# Shaping a minibinder against a clostridial YicC-like protein

An exposed phenylalanine stands out in this binding site on the endoribonuclease YicC-like C-terminal domain-containing protein from Clostridia. The site also takes in a helix rich in leucines and basic residues, and a polar loop. The binder is a 66-residue minibinder with two helices.

Target sequence: MDEEQVTADVLAVADEAIAAFVAMRGVEGEKLCEDVLQRLGAIETMVTEVETLAAGRVEAYTNRLYEKLKLLLQDRAVDDARVLTEAAIFADKTAVDEETVRLRSHIRQYRDILAAGGAVGRKLDFLTQELNRETNTIGSKTQDLAVTRIVVDIKAEIEKVREQIQNIE

Starting binder sequence: SEEERLERIREEILEEAGEIIEEMVEDTKIEAEILGMTDEEVERKLYTQISALLGFVDALIRIVEQ

Computed backbone of the complex, before any changes:
């Protein structure tokens, strides 16, 4: 009975088990990244829908008041440039332009971190919180029910992303 | 008189703004149900939106009274 041969056989079996474990972890990581990337793509599509719908209700309100004013004034001239400036100020308070730009920036950063690999869990957790923060701000600023419904769907996707990145650590 | 005309215009614009505010309140109630908003969140959103609208209304009235 050769103790050196038994030791070598044990080490070879351990090496094979370690290699199989590492390979299995690699396949799981690739599937998690693919799922996250797919969900980020869905979020990005919904951000585009929000951008398309932005500003509609506020413009309707300002136009309604402006048209009423013009009717009441009849032939008297109105300072249209000043009215447009004030309408823009009102619109800016409900604008979500900054939030959608920041959402796209966060999605790009998320993709970059996933591509680089390594110990990325804390960065991804931070970015997931930032995605949620921007989406909540859109919901609090919007005056459009179609946008509100999209916000719910974006939040659902962000939560699914959060659940996946908890497995990455 | 011009003063009476301006006051009538002011009253008509404020009445239209009031109708818009009622619409904002009803829409916010629907949004609150969809988003699960608390009463405090609803009040904050309405205050912000109504204040912004009234700022525009005030600007319109000042433009007319110039």
């Amino acid at each position: 009975m050769d103790e050196e041969q038994v030791t070598a056989d044990v080490l070879a079996v351990a090496d094979e088990a370690i290699a199989a474990f590492v390979a299995m972890r690699g396949v799981e990581g690739e599937k998690l990244c693919e799922d996250v990337l797919q969900r980020l793509g869905a979020i990005e599509t919904m951000v585009t829908e929000v951008e398309t719908l932005a500003a509609g209700r506020v413009e309707a309100y300002t136009n309604r008041l402006y048209e009423k004013l013009k009717l009441l004034l009849q032939d008297r001239a109105v300072d249209d440039a000043r009215v447009l400036t004030e309408a823009a100020i009102f619109a800016d308070k409900t604008a979500v332009d900054e939030e959608t730009v920041r959402l796209r920036s966060h999605i790009r950063q998320y993709r970059d971190i996933l591509a680089a690999g390594g110990a990325v869990g804390r960065k991804l957790d931070f970015l997931t919180q930032e995605l949620n923060r921007e989406t909540n701000t859109i919901g609090s600023k919007t005056q459009d029910l179609a946008v509100t419904r999209i916000v719910v769907d974006i939040k659902a996707e962000i939560e699914k992303v959060r659940e996946q990145i908890q497995n990455i650590e | 008189s011009e003063e009476e005309r301006l006051e009538r215009i002011r009253e008509e614009i404020l009445e239209e703004a009031g109708e818009i505010i009622e619409e904002m309140v009803e829409d916010t109630k629907i949004e609150a149900e969809i988003l699960g908003m608390t009463d405090e969140e609803v009040e904050r959103k309405l205050y912000t939106q109504i204040s912004a609208l009234l700022g525009f209304v005030d600007a319109l009235i000042r433009i007319v009274e110039q």

That phenylalanine, target F90, meets A52, L53 and F56 of the binder's second helix. The binder's first helix follows the target from R76 to R57 and continues to the region around target L145 and T148.

However believable they look, all structures and binding effects here are computed, and none is measured. Each candidate is built on and compared with the template, meaning the best design so far. Substitutions are always in the binder.

## 1. E2->Q/A59->H

Binder E2, at the start of the first helix, forms a salt bridge with target R76, while A59 in the second helix rests against target E86. The candidate scores below the template.

H59 stays against E86 and hydrogen-bonds to target R82, but Q2 has no lasting partner, and binder I63 loses target R82 and V83. These losses may outweigh the new bond, though either substitution could be responsible.

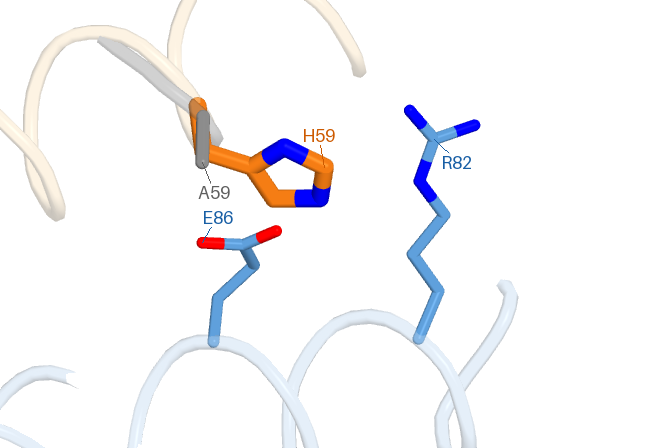
A59->H beside target R82 and E86, with the old side chain in gray, the new one in orange and target residues in blue. Here and below, any dashes link polar atoms that lie close in one sampled model; the text goes by what most predictions agree on, which may be fewer bonds.

## 2. I13->K/F56->I

Binder I13, in the first helix, lies against target K68, L69 and L72. F56 sits among target T62, L65, V83, E86, A87 and F90. The modelled interface deteriorates sharply.

The binder can no longer be placed reliably, so there are no new contacts to interpret. Putting a charge among leucines and removing a large ring could each disrupt hydrophobic packing.

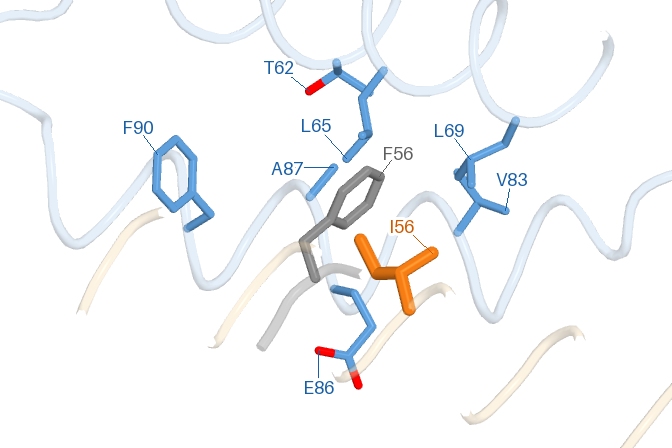
F56->I with nearby target residues, including L65, V83, E86 and F90.

## 3. E19->Q

Midway along the first helix, binder E19 makes a salt bridge with target R64. The prediction is essentially unchanged, and the template stays.

Q19 hydrogen-bonds to the same arginine. Binder E16 and E23 also pair with R64, which may make this charge dispensable.

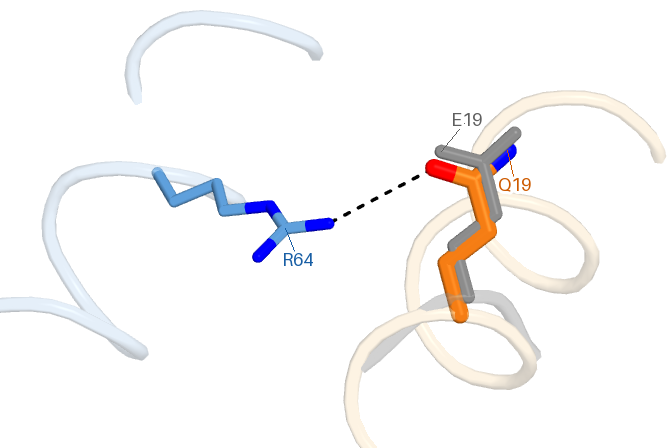
E19->Q next to target R64.

## 4. I9->F/E23->R

In the first helix, binder I9 touches target L72 and E23 pairs with target R64. This candidate comes out behind in the prediction.

F9 spreads over target L69, L72 and L73, while binder I13 trades L69 and L72 for target L65. R23 only grazes target R57 and Y61. The ring may displace its neighbour, or the added positive charge may sit poorly near the target's arginines.

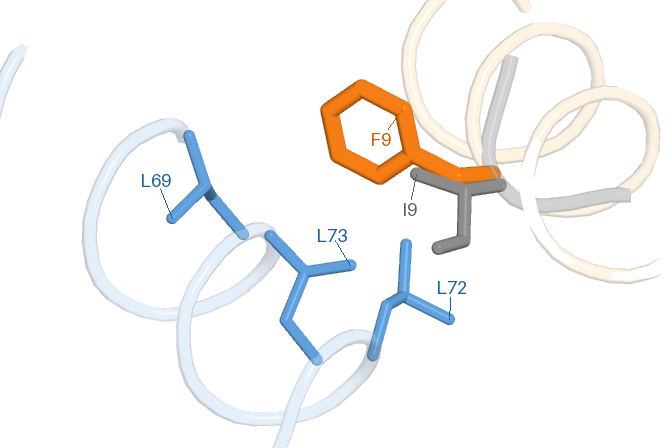
I9->F with target L69, L72 and L73.

## 5. I34->M/F56->H

Binder I34, late in the first helix, contacts target T148 and R149, and F56 fills the pocket beside target F90. The candidate scores about level with the template and is not kept.

M34 has the same partners as the isoleucine. H56 loses target L65 and V83 but retains T62, E86, A87 and F90, adding a hydrogen bond to the E86 backbone. A flat, polar ring seems a workable stand-in, although the substitutions could be offsetting each other.

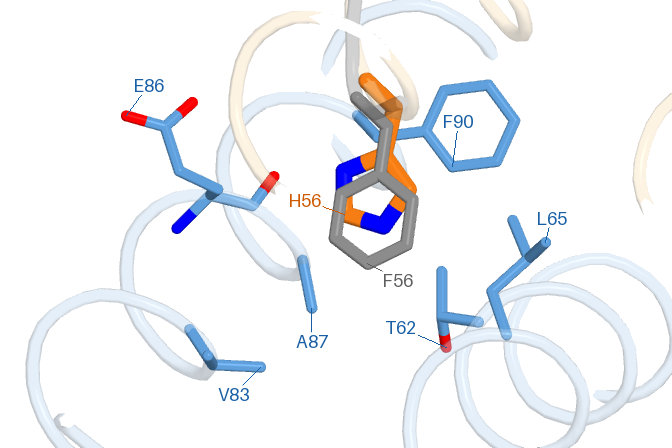
F56->H among target T62, L65, V83, E86, A87 and F90.

## 6. F56->L

Here only binder F56 changes, the ring that reaches from target T62 and L65 across to V83 and F90. The modelled interface deteriorates.

L56 touches target T62, E86 and A87 but misses L65, V83 and F90. Histidine kept F90 in a candidate that held level, which suggests that a ring reaching this residue matters more than hydrophobicity alone.

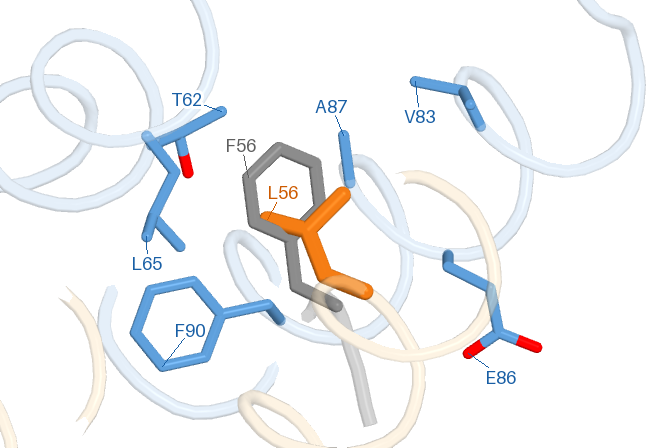
F56->L among target T62, L65, V83, E86, A87 and F90.

## 7. R5->G/L35->Y

Binder R5 hydrogen-bonds to the backbone of target L73 and lies near the similarly charged R76. At the other end of the first helix, L35 meets target G139, T148 and V151. The pair scores below the template.

G5 makes no stable contact, and the salt bridge from binder E2 to R76 disappears. Y35 keeps T148 but shifts to target R149 and V152. Glycine may loosen the helix, and tyrosine may be too large for the leucine's niche.

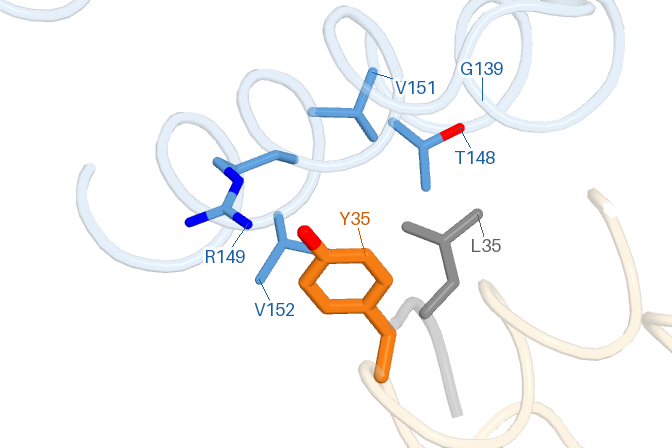
L35->Y with target G139, T148, R149, V151 and V152.

## 8. I9->M/E12->W

Binder I9 and E12, a helical turn apart, both touch target L72, and E12 also forms a salt bridge with target K68. In the prediction, the candidate comes out behind.

M9 reaches target L72 and L73. W12 lies against K68 and L72 with no charge pairing, and binder I13 loses target K68 and L69. The missing salt bridge and crowding around I13 are both plausible causes.

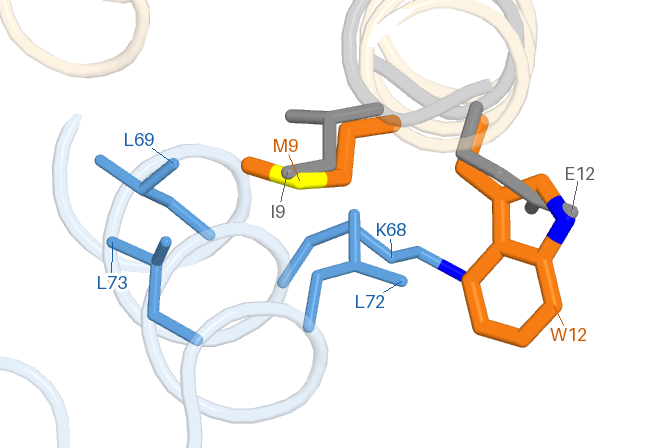
I9->M/E12->W along target K68, L69, L72 and L73.

## 9. E23->F

An aromatic ring replaces binder E23, a salt-bridge partner of target R64. The modelled interface neither improves nor deteriorates appreciably, so the template stands.

F23 only brushes target Y61 and R64. This salt bridge appears expendable, so its loss alone probably does not explain candidate 4.

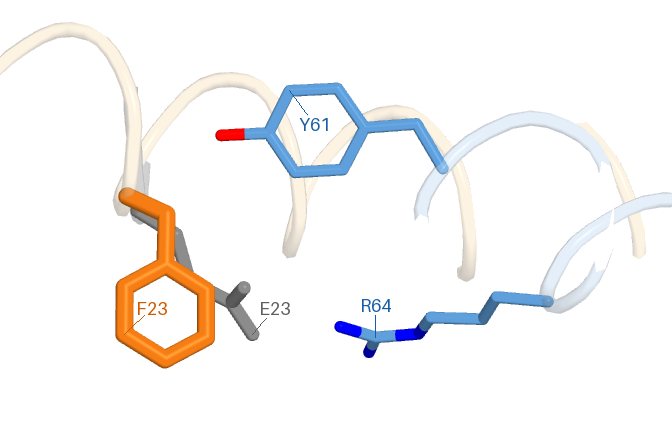
E23->F near target Y61 and R64.

## 10. I20->K/Q49->F

Binder I20, in the first helix, nestles against target Y61, R64 and L65. Q49, in the second, touches Q143 in the target's polar loop. The candidate scores far below the template.

K20 retains only Y61, and binder I13 and E16 also lose packing along that target helix. F49 contacts target T94 and Q143. A lysine in a hydrophobic spot beside R64 is a likely liability, but the phenylalanine may contribute too.

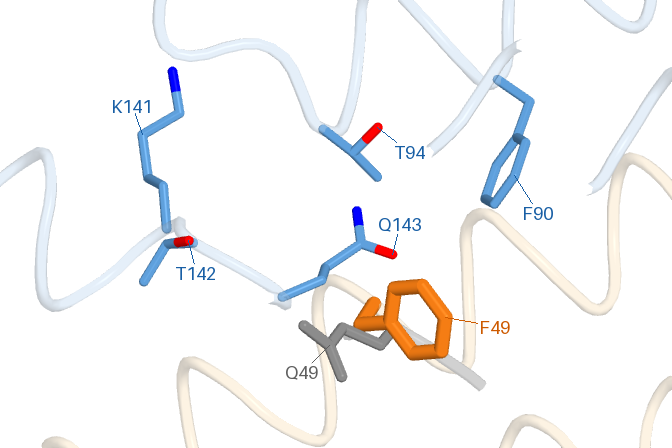
Q49->F with target F90, T94, K141, T142 and Q143.

## 11. Q49->H

Binder Q49, which leans on target Q143, now changes alone. The modelled interface improves, and this candidate becomes the template.

H49 contacts target T94 and Q143 and hydrogen-bonds to the backbone of K141. The first helix also engages the loop: binder M24 touches Q143, binder T28 hydrogen-bonds to it, and binder E31 bonds to the backbone of target D144. Histidine offers both a ring for packing and nitrogens for hydrogen bonding, which may settle the loop against both helices.

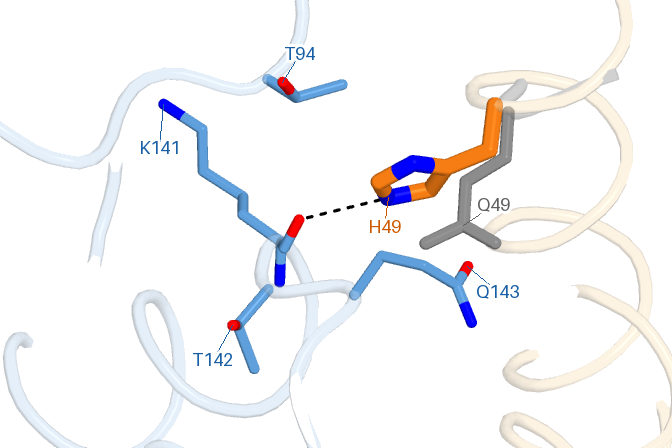
Q49->H with target T94, K141, T142 and Q143.

## 12. E12->F/T28->V

Binder E12 pairs with target K68 and touches L72, while the hydroxyl of binder T28 bonds to target Q143. The result scores below the template.

F12 keeps both neighbours without the salt bridge, and V28 has no persistent contact. Binder I9 and I13 both lose L72. Each substitution removes a polar interaction, and either loss could account for the outcome.

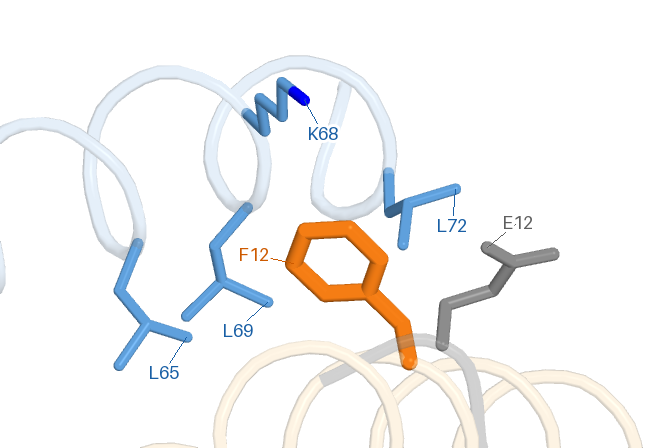
E12->F beside target L65, K68, L69 and L72.

## 13. R5->F

Binder R5 bonds to the backbone of target L73, with its positive charge close to that of target R76. Candidate and template come out roughly even, and the substitution is not adopted.

F5 lies against L73 and R76. New packing and relief from repulsion may just balance the lost hydrogen bond.

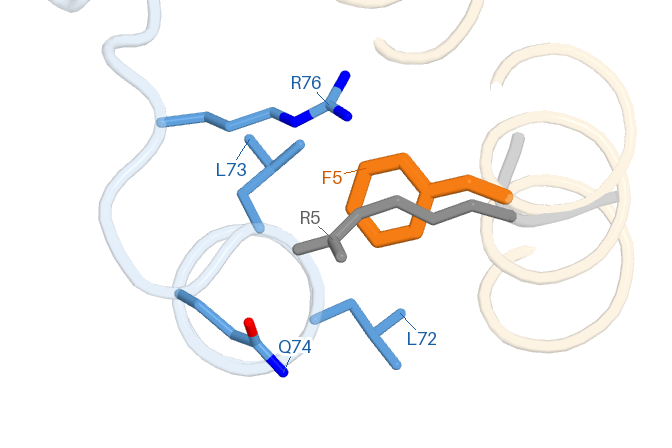
R5->F with target L72, L73, Q74 and R76.

## 14. E31->L/H49->N

Binder E31 hydrogen-bonds to target T148 and the D144 backbone, and rests against L145 and T148. Binder H49 touches target T94 and Q143 and bonds to the K141 backbone. The candidate comes out far behind in the prediction.

L31 contacts Q143 and T148, N49 only Q143, and neither keeps a hydrogen bond. Removing polar links to the loop from both helices at once probably explains the large drop, though their shares cannot be separated.

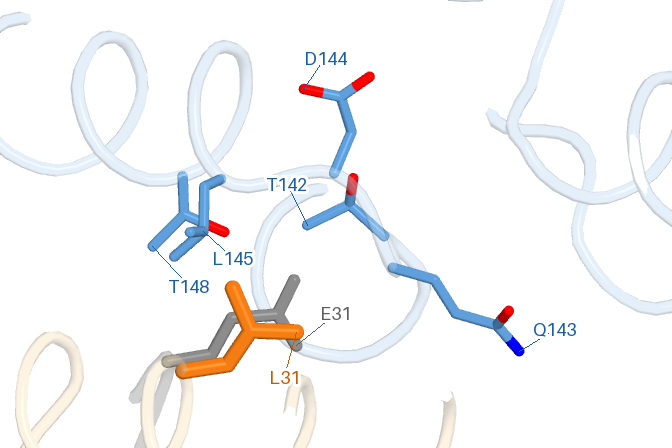
E31->L with target T142, Q143, D144, L145 and T148.

## 15. R5->F/E31->Q

Binder R5 bonds to the backbone of target L73, and binder E31 to target T148 and the D144 backbone. This combination scores above the template and replaces it.

F5 again lies against target L73 and R76. Q31 keeps the T148 bond and now bonds to the backbone of target T142, while binder K45 gains a bond to the backbone of target S140. Since R5->F alone made little difference, the gain probably comes from E31->Q, by itself or together with F5. Unlike a charged glutamate, glutamine can donate hydrogen bonds to backbone carbonyls.

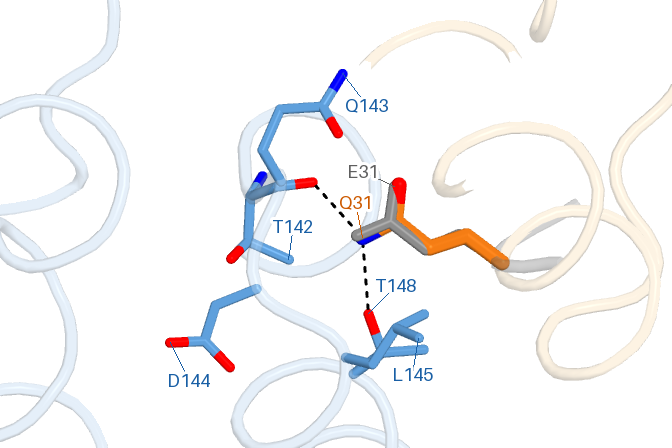
E31->Q with target T142, Q143, D144, L145 and T148.

## 16. I13->M/K45->L

Binder I13 contacts target K68, L69 and L72. In the second helix, K45 hydrogen-bonds to the backbone of target G139, S140 and T142. The candidate comes out ahead in the prediction, and both substitutions enter the template.

M13 keeps the isoleucine's partners and adds target L65. L45 gives up the hydrogen bonds to lie against target K141 and Q143. Elsewhere, binder M37 meets S140 and binder V57 meets L65, though Q31 loses its bond to target T148. Broader packing may more than repay the lost bonds, but neither substitution can be credited alone.

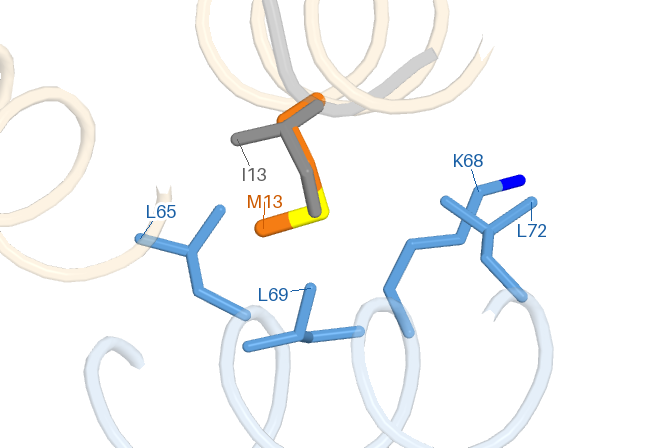
I13->M among target L65, K68, L69 and L72.

## 17. E12->K/L45->F

Binder E12 forms its salt bridge with target K68 and touches L72, and binder L45 rests on target K141 and Q143. With these substitutions, the modelled interface deteriorates.

K12 retains only L72. F45 covers the target loop from S140 to Q143, but binder M37 loses S140. Reversing the charge beside K68 is a plausible cause, in line with the other candidates lacking E12, although the ring could also crowd the loop.

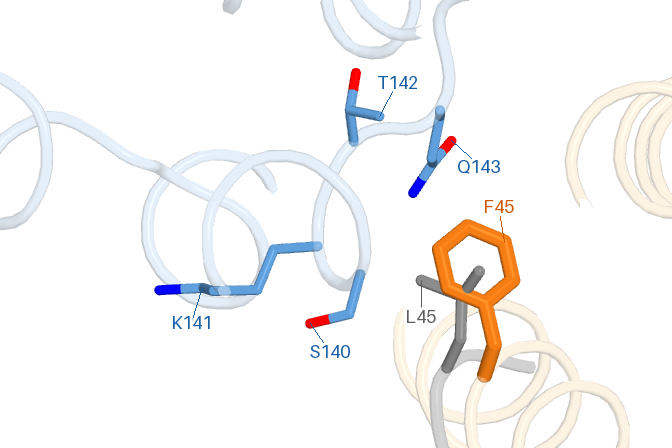
L45->F against target S140, K141, T142 and Q143.

## 18. I20->W

Binder I20 sits among target Y61, R64 and L65. The tryptophan version scores below the template.

W20 keeps Y61 and R64 but loses L65, and the salt bridge between binder D27 and target R57 breaks. The large ring probably cannot settle where isoleucine does. Lysine here also lost L65, suggesting that the position suits a compact hydrophobic side chain.

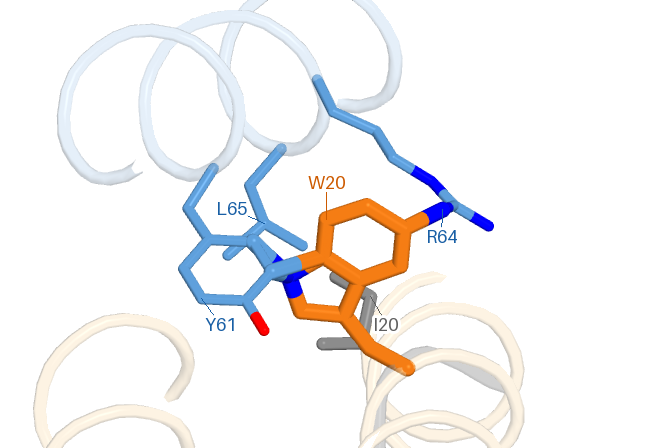
I20->W beside target Y61, R64 and L65.

## The resulting design

The best design is candidate 16, carrying R5->F/I13->M/E31->Q/K45->L/Q49->H. It scores far above the starting design, and its interface is predicted with confidence.

Final binder sequence: SEEEFLERIREEMLEEAGEIIEEMVEDTKIQAEILGMTDEEVERLLYTHISALLGFVDALIRIVEQ

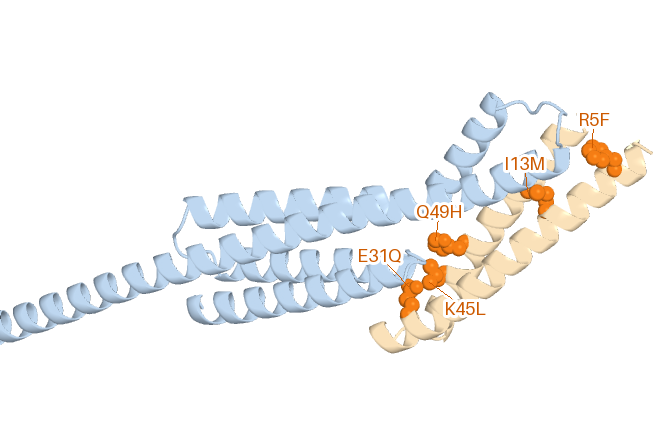
The whole final complex, with the target in pale blue, the binder in pale orange and side chains that differ from the start as orange spheres.

## What this target wants from a binder

The predictions favor a hydrophobic core against the target's helices. That means a flat ring at binder position 56 reaching target F90, a compact aliphatic residue at 20 reaching target L65, and a nonpolar chain such as methionine at 13 along target L65, L69 and L72.

At the target's polar loop, they favor side chains able to donate hydrogen bonds to its backbone: histidine at binder position 49, the only gain from a lone substitution, and glutamine at 31. Leucine at 45 fits alongside them, though it is tested only together with M13.

Charges appear to matter unevenly. Glutamate at binder position 12, facing target K68, looks worth keeping: every candidate without it falls behind, although each carries a second substitution. Binder positions 19 and 23 can each give up their salt bridge with target R64, and position 5 accepts arginine or phenylalanine.

The predictions disfavor leucine at binder position 56 and tryptophan at 20. Less directly, paired substitutions argue against lysine at 13 or 20, bulkier residues at 9 or 35, and removing the hydrogen bonds at 31 and 49. A side chain that touches more of the target is no sure gain when its neighbours lose their own contacts.